Nanobody design against a Halobacillus PilZ domain protein

A loop threonine stood out on the target, a PilZ domain-containing protein from Halobacillus: it hydrogen-bonded to the starting nanobody backbone to backbone, beside a patch of nonpolar side chains. All structures and binding effects described here were computed, and none was measured.

Target sequence: MRYKRHETLRYKFKDPLPASFKIIKIDDHAVDTTQGHGHIINMSPGGLRLAINLKLPAKQKVQLFVETTILNHSLHFISDVVWTKPVGSTQHYGLIFIDDHHEEIMKILKEYHKKQQSNFLLG

Starting nanobody: QVQLQESGGGLVQAGGSLRLSCAASGNIDSIYFMGWYRQAPGKEREFVASILGDVITIYADSVKGRFTISRDNAKNTVYLQMNSLKPEDTAVYYCAVSDTLDPRSPGAQTYWGQGTQVTVSS

The two are predicted to dock like this:
């Protein structure tokens, strides 16, 4: 994944987005888990920061399937967990997308940003 | 070290239900998965179900929809509600706690209970 031409597009949500996730792979083993819930703190075309109340396995590689909705668009991502940070009583996880939705995400984030600016001006 | 105390096994007719319990004590701060394996006579021990925290569950295909795993984190106790039991569910059920998950083989840092017999008659 190349961030160089897209390094400036990372959107921090004023109200973190509700999201659901599943663990789909631990190390080399595909798994089929039930759904967990959390919130997306920020997003770029290549990744996101997920806040959840669950400590994921520290000694193992974890892949997550993450779902959210932005402007009535259902988005889903296959992601690698690349870092973790405790924040208060929650855990934040840095995710890098494995599948390529770069242009779709950029378009939706730009549209979302414009609508936030319009709502601010009208308010 | 971790100590596990299992309960709830027994004899039940096909179509019936049982609830297994396993309480974990000792140094469990690094334990992530709690769950159940089973071993029928003449067979290898096989994965049944596991839970991470109290919310993320994993089931073997043979028990999905019939078994429900849950966990009380305050008591470090895992429960296995077994419904619609079949004769092929007959086995010794072992509680397991681990900081790793391998559905085909438990990790090296896995602690085992003594096992509890579940017998399902026709």
């Amino acid at each position: 994944m190349r961030y160089k031409r897209h390094e400036t597009l990372r959107y921090k949500f004023k109200d973190p987005l509700p999201a659901s996730f599943k663990i789909i792979k631990i190390d080399d083993h595909a798994v089929d888990t039930t759904q967990g819930h959390g919130h997306i703190i920020n997003m770029s075309p290549g990744g996101l920061r997920l806040a959840i109340n669950l400590k994921l396995p520290a000694k193992q590689k974890v892949q997550l399937f993450v779902e959210t909705t932005i402007l009535n668009h259902s988005l889903h991502f296959i992601s690698d967990v690349v870092w973790t940070k405790p924040v208060g009583s929650t855990q934040h996880y840095g995710l890098i997308f494995i599948d390529d939705h770069h242009e779709e995400i950029m378009k939706i984030l730009k549209e979302y940003h414009k609508k936030q600016q319009s709502n601010f001006l009208l308010g | 070290q971790v100590q596990l105390q299992e309960s709830g096994g027994g004899l039940v007719q096909a179509g019936g239900s049982l609830r297994l319990s396993c309480a974990a004590s000792g140094n469990i701060d690094s334990i992530y998965f709690m769950g159940w394996y089973r071993q029928a006579p003449g067979k290898e021990r096989e994965f049944v179900a596991s839970i991470l925290g109290d919310v993320i569950t994993i089931y073997a295909d043979s028990v999905k929809g019939r078994f429900t795993i849950s966990r009380d984190n305050a008591k470090n106790t895992v429960y296995l509600q077994m419904n619609s039991l079949k004769p092929e569910d007959t086995a010794v059920y072992y509680c397991a706690v681990s900081d790793t998950l391998d559905p085909r083989s438990p990790g090296a840092q896995t602690y085992w209970g003594q096992g509890t017999q579940v017998t399902v008659s026709s």

Numbering runs sequentially along each chain, not by an antibody scheme. The threonine, target T34, paired with T57 in the binder's CDR2, while binder I56 rested against target F21, T33 and L54. CDR3 reached target I26 and H29, and framework K64 formed a salt bridge with target D32. Each trial applied swaps to the best binder so far, called the reference.

1. G53S and V55T changed CDR2, and L101I changed CDR3. G53 had grazed target L54, V55 had made a backbone hydrogen bond to target T34, and L101 had leaned on target I26. The variant was predicted to perform far worse than the reference. It had no reliable pose, so contacts could not explain the loss.

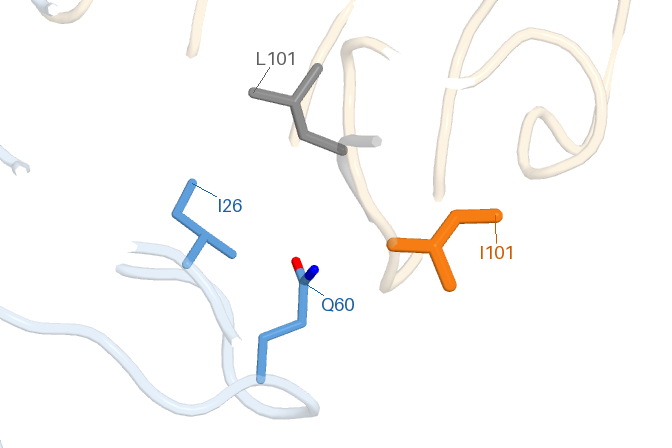
L101I overlaid on the reference pose near target I26 and Q60, with the old side chain gray, the new one orange and target residues blue. Dashes in these pictures mark polar contacts in a single prediction; a bond that most other predictions lack is treated as absent in the text.

2. V55E placed a charge at the position bonded to target T34, D102N neutralized the CDR3 hydrogen-bond partner of target H29, and T110A altered a CDR3 residue without lasting contacts. Predicted association seemed to deteriorate. The binder's placement was uncertain, and either change in charge might have contributed.

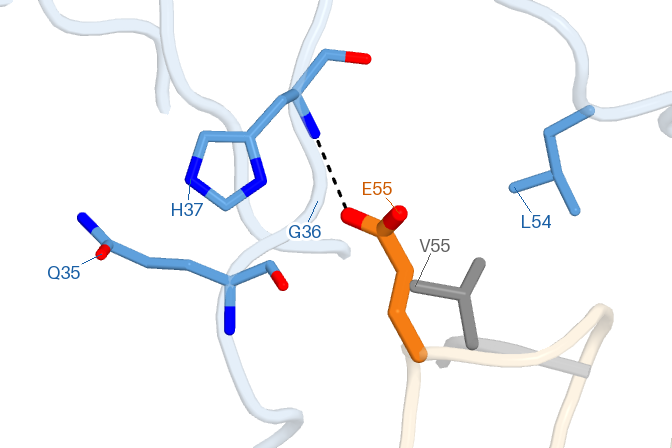
V55E with target Q35, G36, H37 and L54.

3. L52F and T57S in CDR2 came with T100S in CDR3. L52 had packed against target L54, T57 had bonded to target T34, and T100 had brushed target Q60. The set outperformed the reference in prediction and replaced it. S57 kept the backbone bonds to target T34 but lost a side-chain bond, S100 hydrogen-bonded to target Q60, and F52 only skimmed target L54. Binder Y32 and I56 gained packing against target K55 and I23, respectively, while binder V55 and R104 lost hydrogen bonds. The interface may have settled differently, though no single swap could be credited.

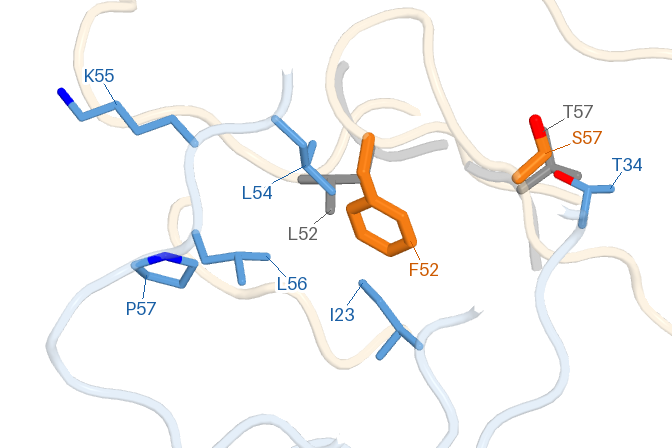
T57S and L52F with target I23, T34, L54 and P57.

4. I58V shortened a CDR2 side chain lying against target V31 and T33, and D102N altered the partner of target H29. The pair was predicted to disfavor binding strongly. No dependable pose showed whether the lost methyl group or the lost charge mattered.

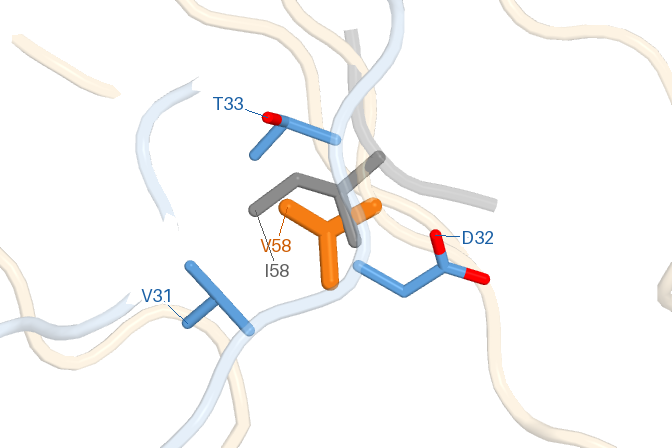
I58V with target V31, D32 and T33.

5. F52V and G53F changed residues in light contact with target L54, and S57M replaced the partner of target T34. The computed consequence was greatly weakened binding. The pose was unresolved, but added bulk at 53 and 57 could have crowded CDR2.

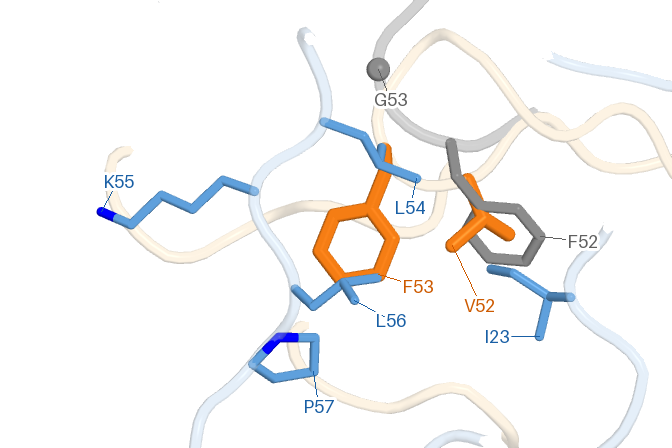
G53F and F52V overlaid on the reference pose near target I23, L54 and P57.

6. I58V again trimmed the contact with target V31 and T33, now alongside R104L in CDR3, where the arginine had no steady partner. The variant performed far worse than the reference in prediction, with no clear placement. Sharing I58V with trial 4 made that swap a suspect in this background.

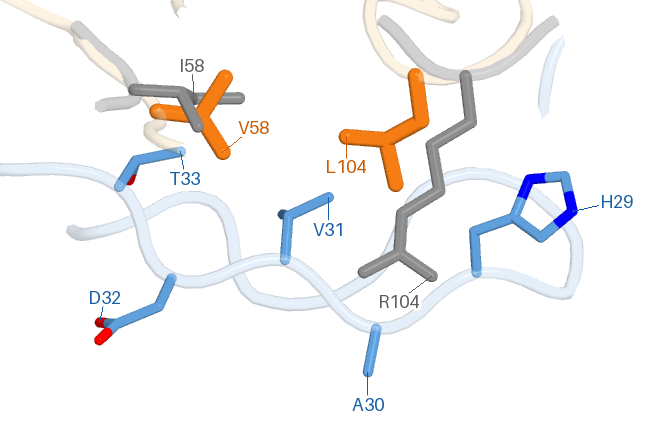
I58V and R104L with target H29, A30, V31 and T33.

7. G53D and S57T changed the residues facing target L54 and T34. L101S replaced a leucine that packed against target I26 and P57 and made a backbone hydrogen bond to target Q60. Modelled association seemed to deteriorate sharply. No trustworthy contacts emerged, although serine would plausibly cover that nonpolar surface poorly.

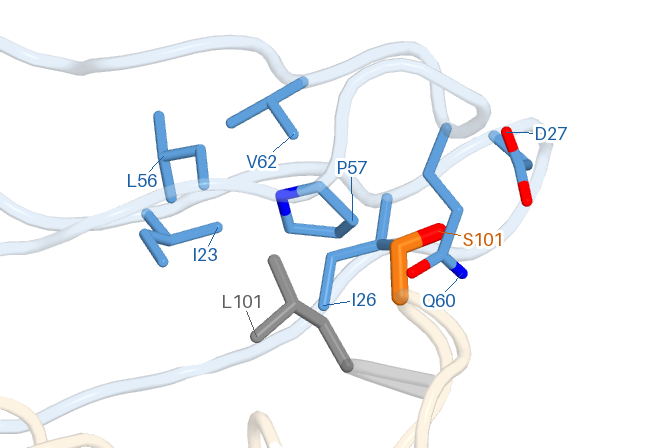
L101S overlaid on the reference pose near target I26, P57 and Q60.

8. V55I enlarged a residue resting on target F21, and I56A cut back one touching target F21, I23, T33 and L54. This set fell far short of the reference in predicted binding and could not be placed reliably. Losing the broad packing of I56 was the likelier cause, though it was not tested alone.

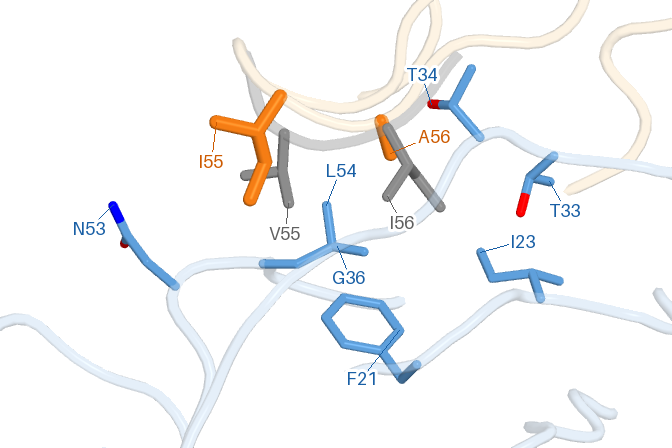
I56A and V55I overlaid on the reference pose near target F21, I23, T33 and L54.

9. I58Y introduced a ring where isoleucine met target V31 and T33, S100G removed the serine bonded to target Q60, and S105G changed a CDR3 residue without steady contacts. The swaps were computed to disfavor binding heavily. With no settled pose, crowding at 58 and a floppier CDR3 remained guesses.

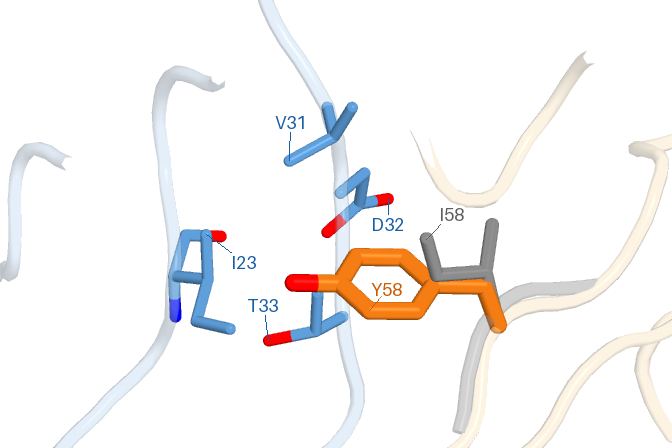
I58Y overlaid on the reference pose near target I23, V31, D32 and T33.

10. G53H, S57G and D102N changed residues contacting target L54, T34 and H29, respectively. Much weaker binding was predicted, and the geometry was uncertain. Glycine can still make backbone bonds, but its flexibility might have loosened CDR2, or histidine might not have fitted at 53.

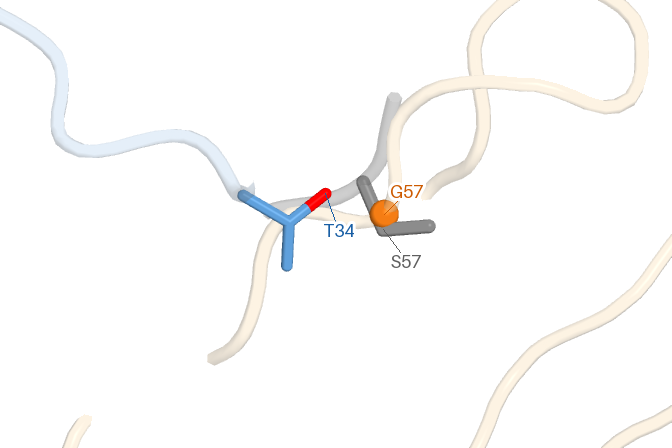
S57G overlaid on the reference pose beside target T34.

11. D102N and R104L were combined, changing the partner of target H29 and the unengaged arginine nearby. The variant was predicted to perform better and became the reference. N102 lightly touched target I26, H29 and Q60, L104 grazed target A30 and V31, and binder L101 gained packing against target L56. Uncharged residues may have suited this partly nonpolar edge. Both swaps had lost when paired with I58V, which further implicated that swap in trials 4 and 6.

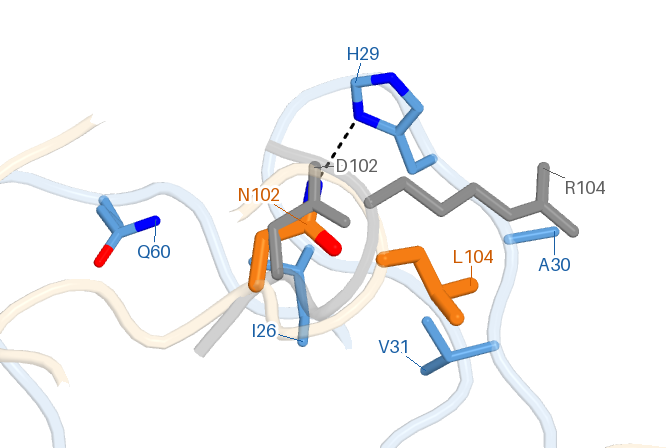
D102N and R104L with target I26, H29, A30, V31 and Q60.

12. S57T restored threonine opposite target T34, S100W enlarged a residue now only brushing target Q60, and L104R restored arginine near target A30 and V31. Predicted association seemed to deteriorate severely, leaving no credible pose. Tryptophan may have been too large, but the reversions could also have contributed.

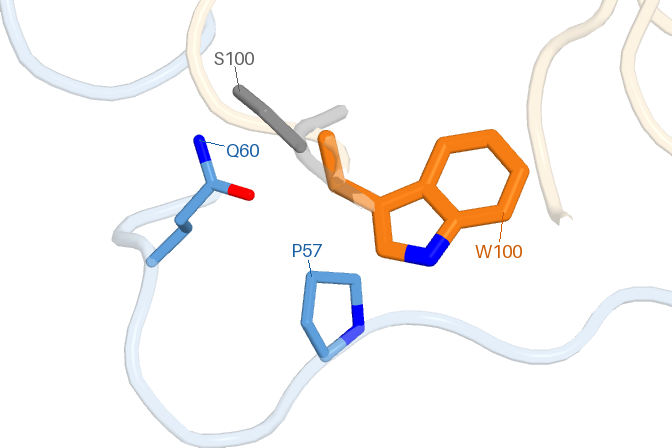
S100W overlaid on the reference pose near target P57 and Q60.

13. Y32G removed a CDR1 ring lying across target K55, L56 and P57. V55R charged the position on target F21, and L104S changed the light contact with target A30 and V31. The set underperformed the reference by a wide predicted margin. Its contacts were undetermined, but all three swaps sacrificed nonpolar contact surface or added polarity, a plausible cost here.

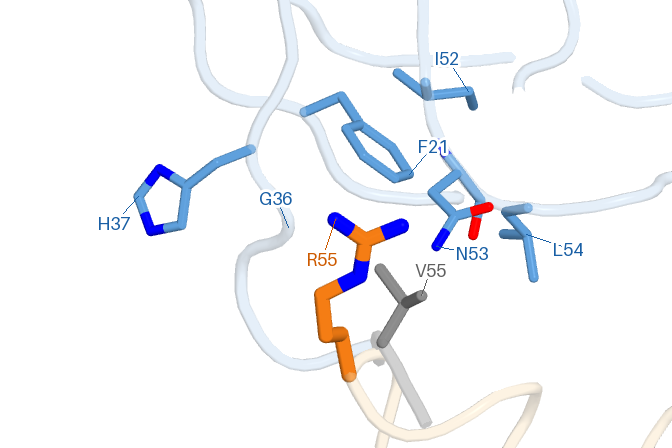
V55R overlaid on the reference pose near target F21, G36, H37 and L54.

14. I58K and Y59N in CDR2 came with N102L. I58 had packed against target V31 and T33, Y59 had rested on target T34, and N102 had skimmed target I26, H29 and Q60. The swaps were predicted to favor binding and were carried forward. L102 packed against target I26 and H29, whereas K58 only grazed target V31 and D32, and N59 had no lasting contact. Binder D99 gained a salt bridge with target K59, and binder L101 traded packing against target L56 for Q60. A closer CDR3 fit may have outweighed the CDR2 losses.

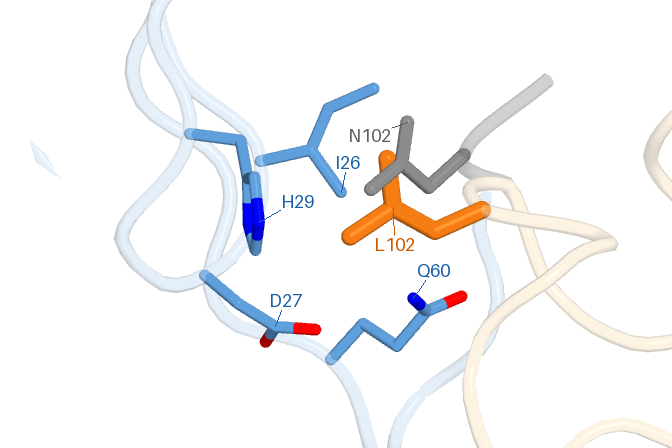
N102L with target I26, D27, H29 and Q60.

15. Y32F removed the hydroxyl from the ring on target K55, L56 and P57. F33T changed a CDR1 neighbor by then without steady contacts, and K58V replaced the lysine grazing target V31 and D32. The computed consequence was strengthened binding, and the variant became the reference. F32 kept the ring's contacts, binder T33 stayed unengaged, V58 packed against target T33, and binder F52 gained target I23 and I26. Better nonpolar packing was a likely reason. Valine at 58 had appeared in losing variants, but here it replaced lysine in a different background.

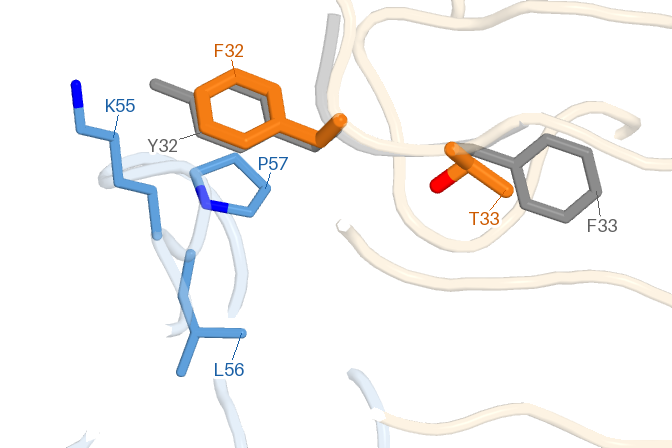
Y32F and F33T with target K55, L56 and P57.

The best design came from trial 15 and had a confidently modelled interface. It carried Y32F, F33T, L52F, T57S, I58V, Y59N, T100S, D102L and R104L, and was predicted to bind far better than the start.

Final nanobody: QVQLQESGGGLVQAGGSLRLSCAASGNIDSIFTMGWYRQAPGKEREFVASIFGDVISVNADSVKGRFTISRDNAKNTVYLQMNSLKPEDTAVYYCAVSDSLLPLSPGAQTYWGQGTQVTVSS

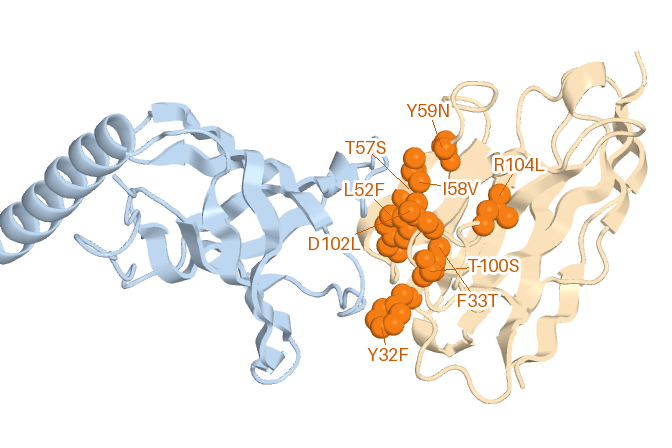
The final complex, with the target pale blue, the binder pale orange and side chains differing from the start as orange spheres.

The predictions favored nonpolar packing around a backbone pairing between binder S57 and target T34. Aliphatic V55 and I56 in the binder covered target F21 and L54. An aromatic ring at binder 32 lay across target K55 to P57, and another at 52 met target I23 and I26. Leucines at binder 101 and 102 gathered around target I26. Polar support came from small binder S100 at target Q60 and binder K64 at target D32, while the preference at binder 58 depended on its surroundings.

The predictions disfavored variants that replaced binder G53, charged position 55, stripped the side chains at 32, 56 or 101, or put bulky residues at 57 or 100. Because swaps always came in groups, each of these single-position preferences remained an inference.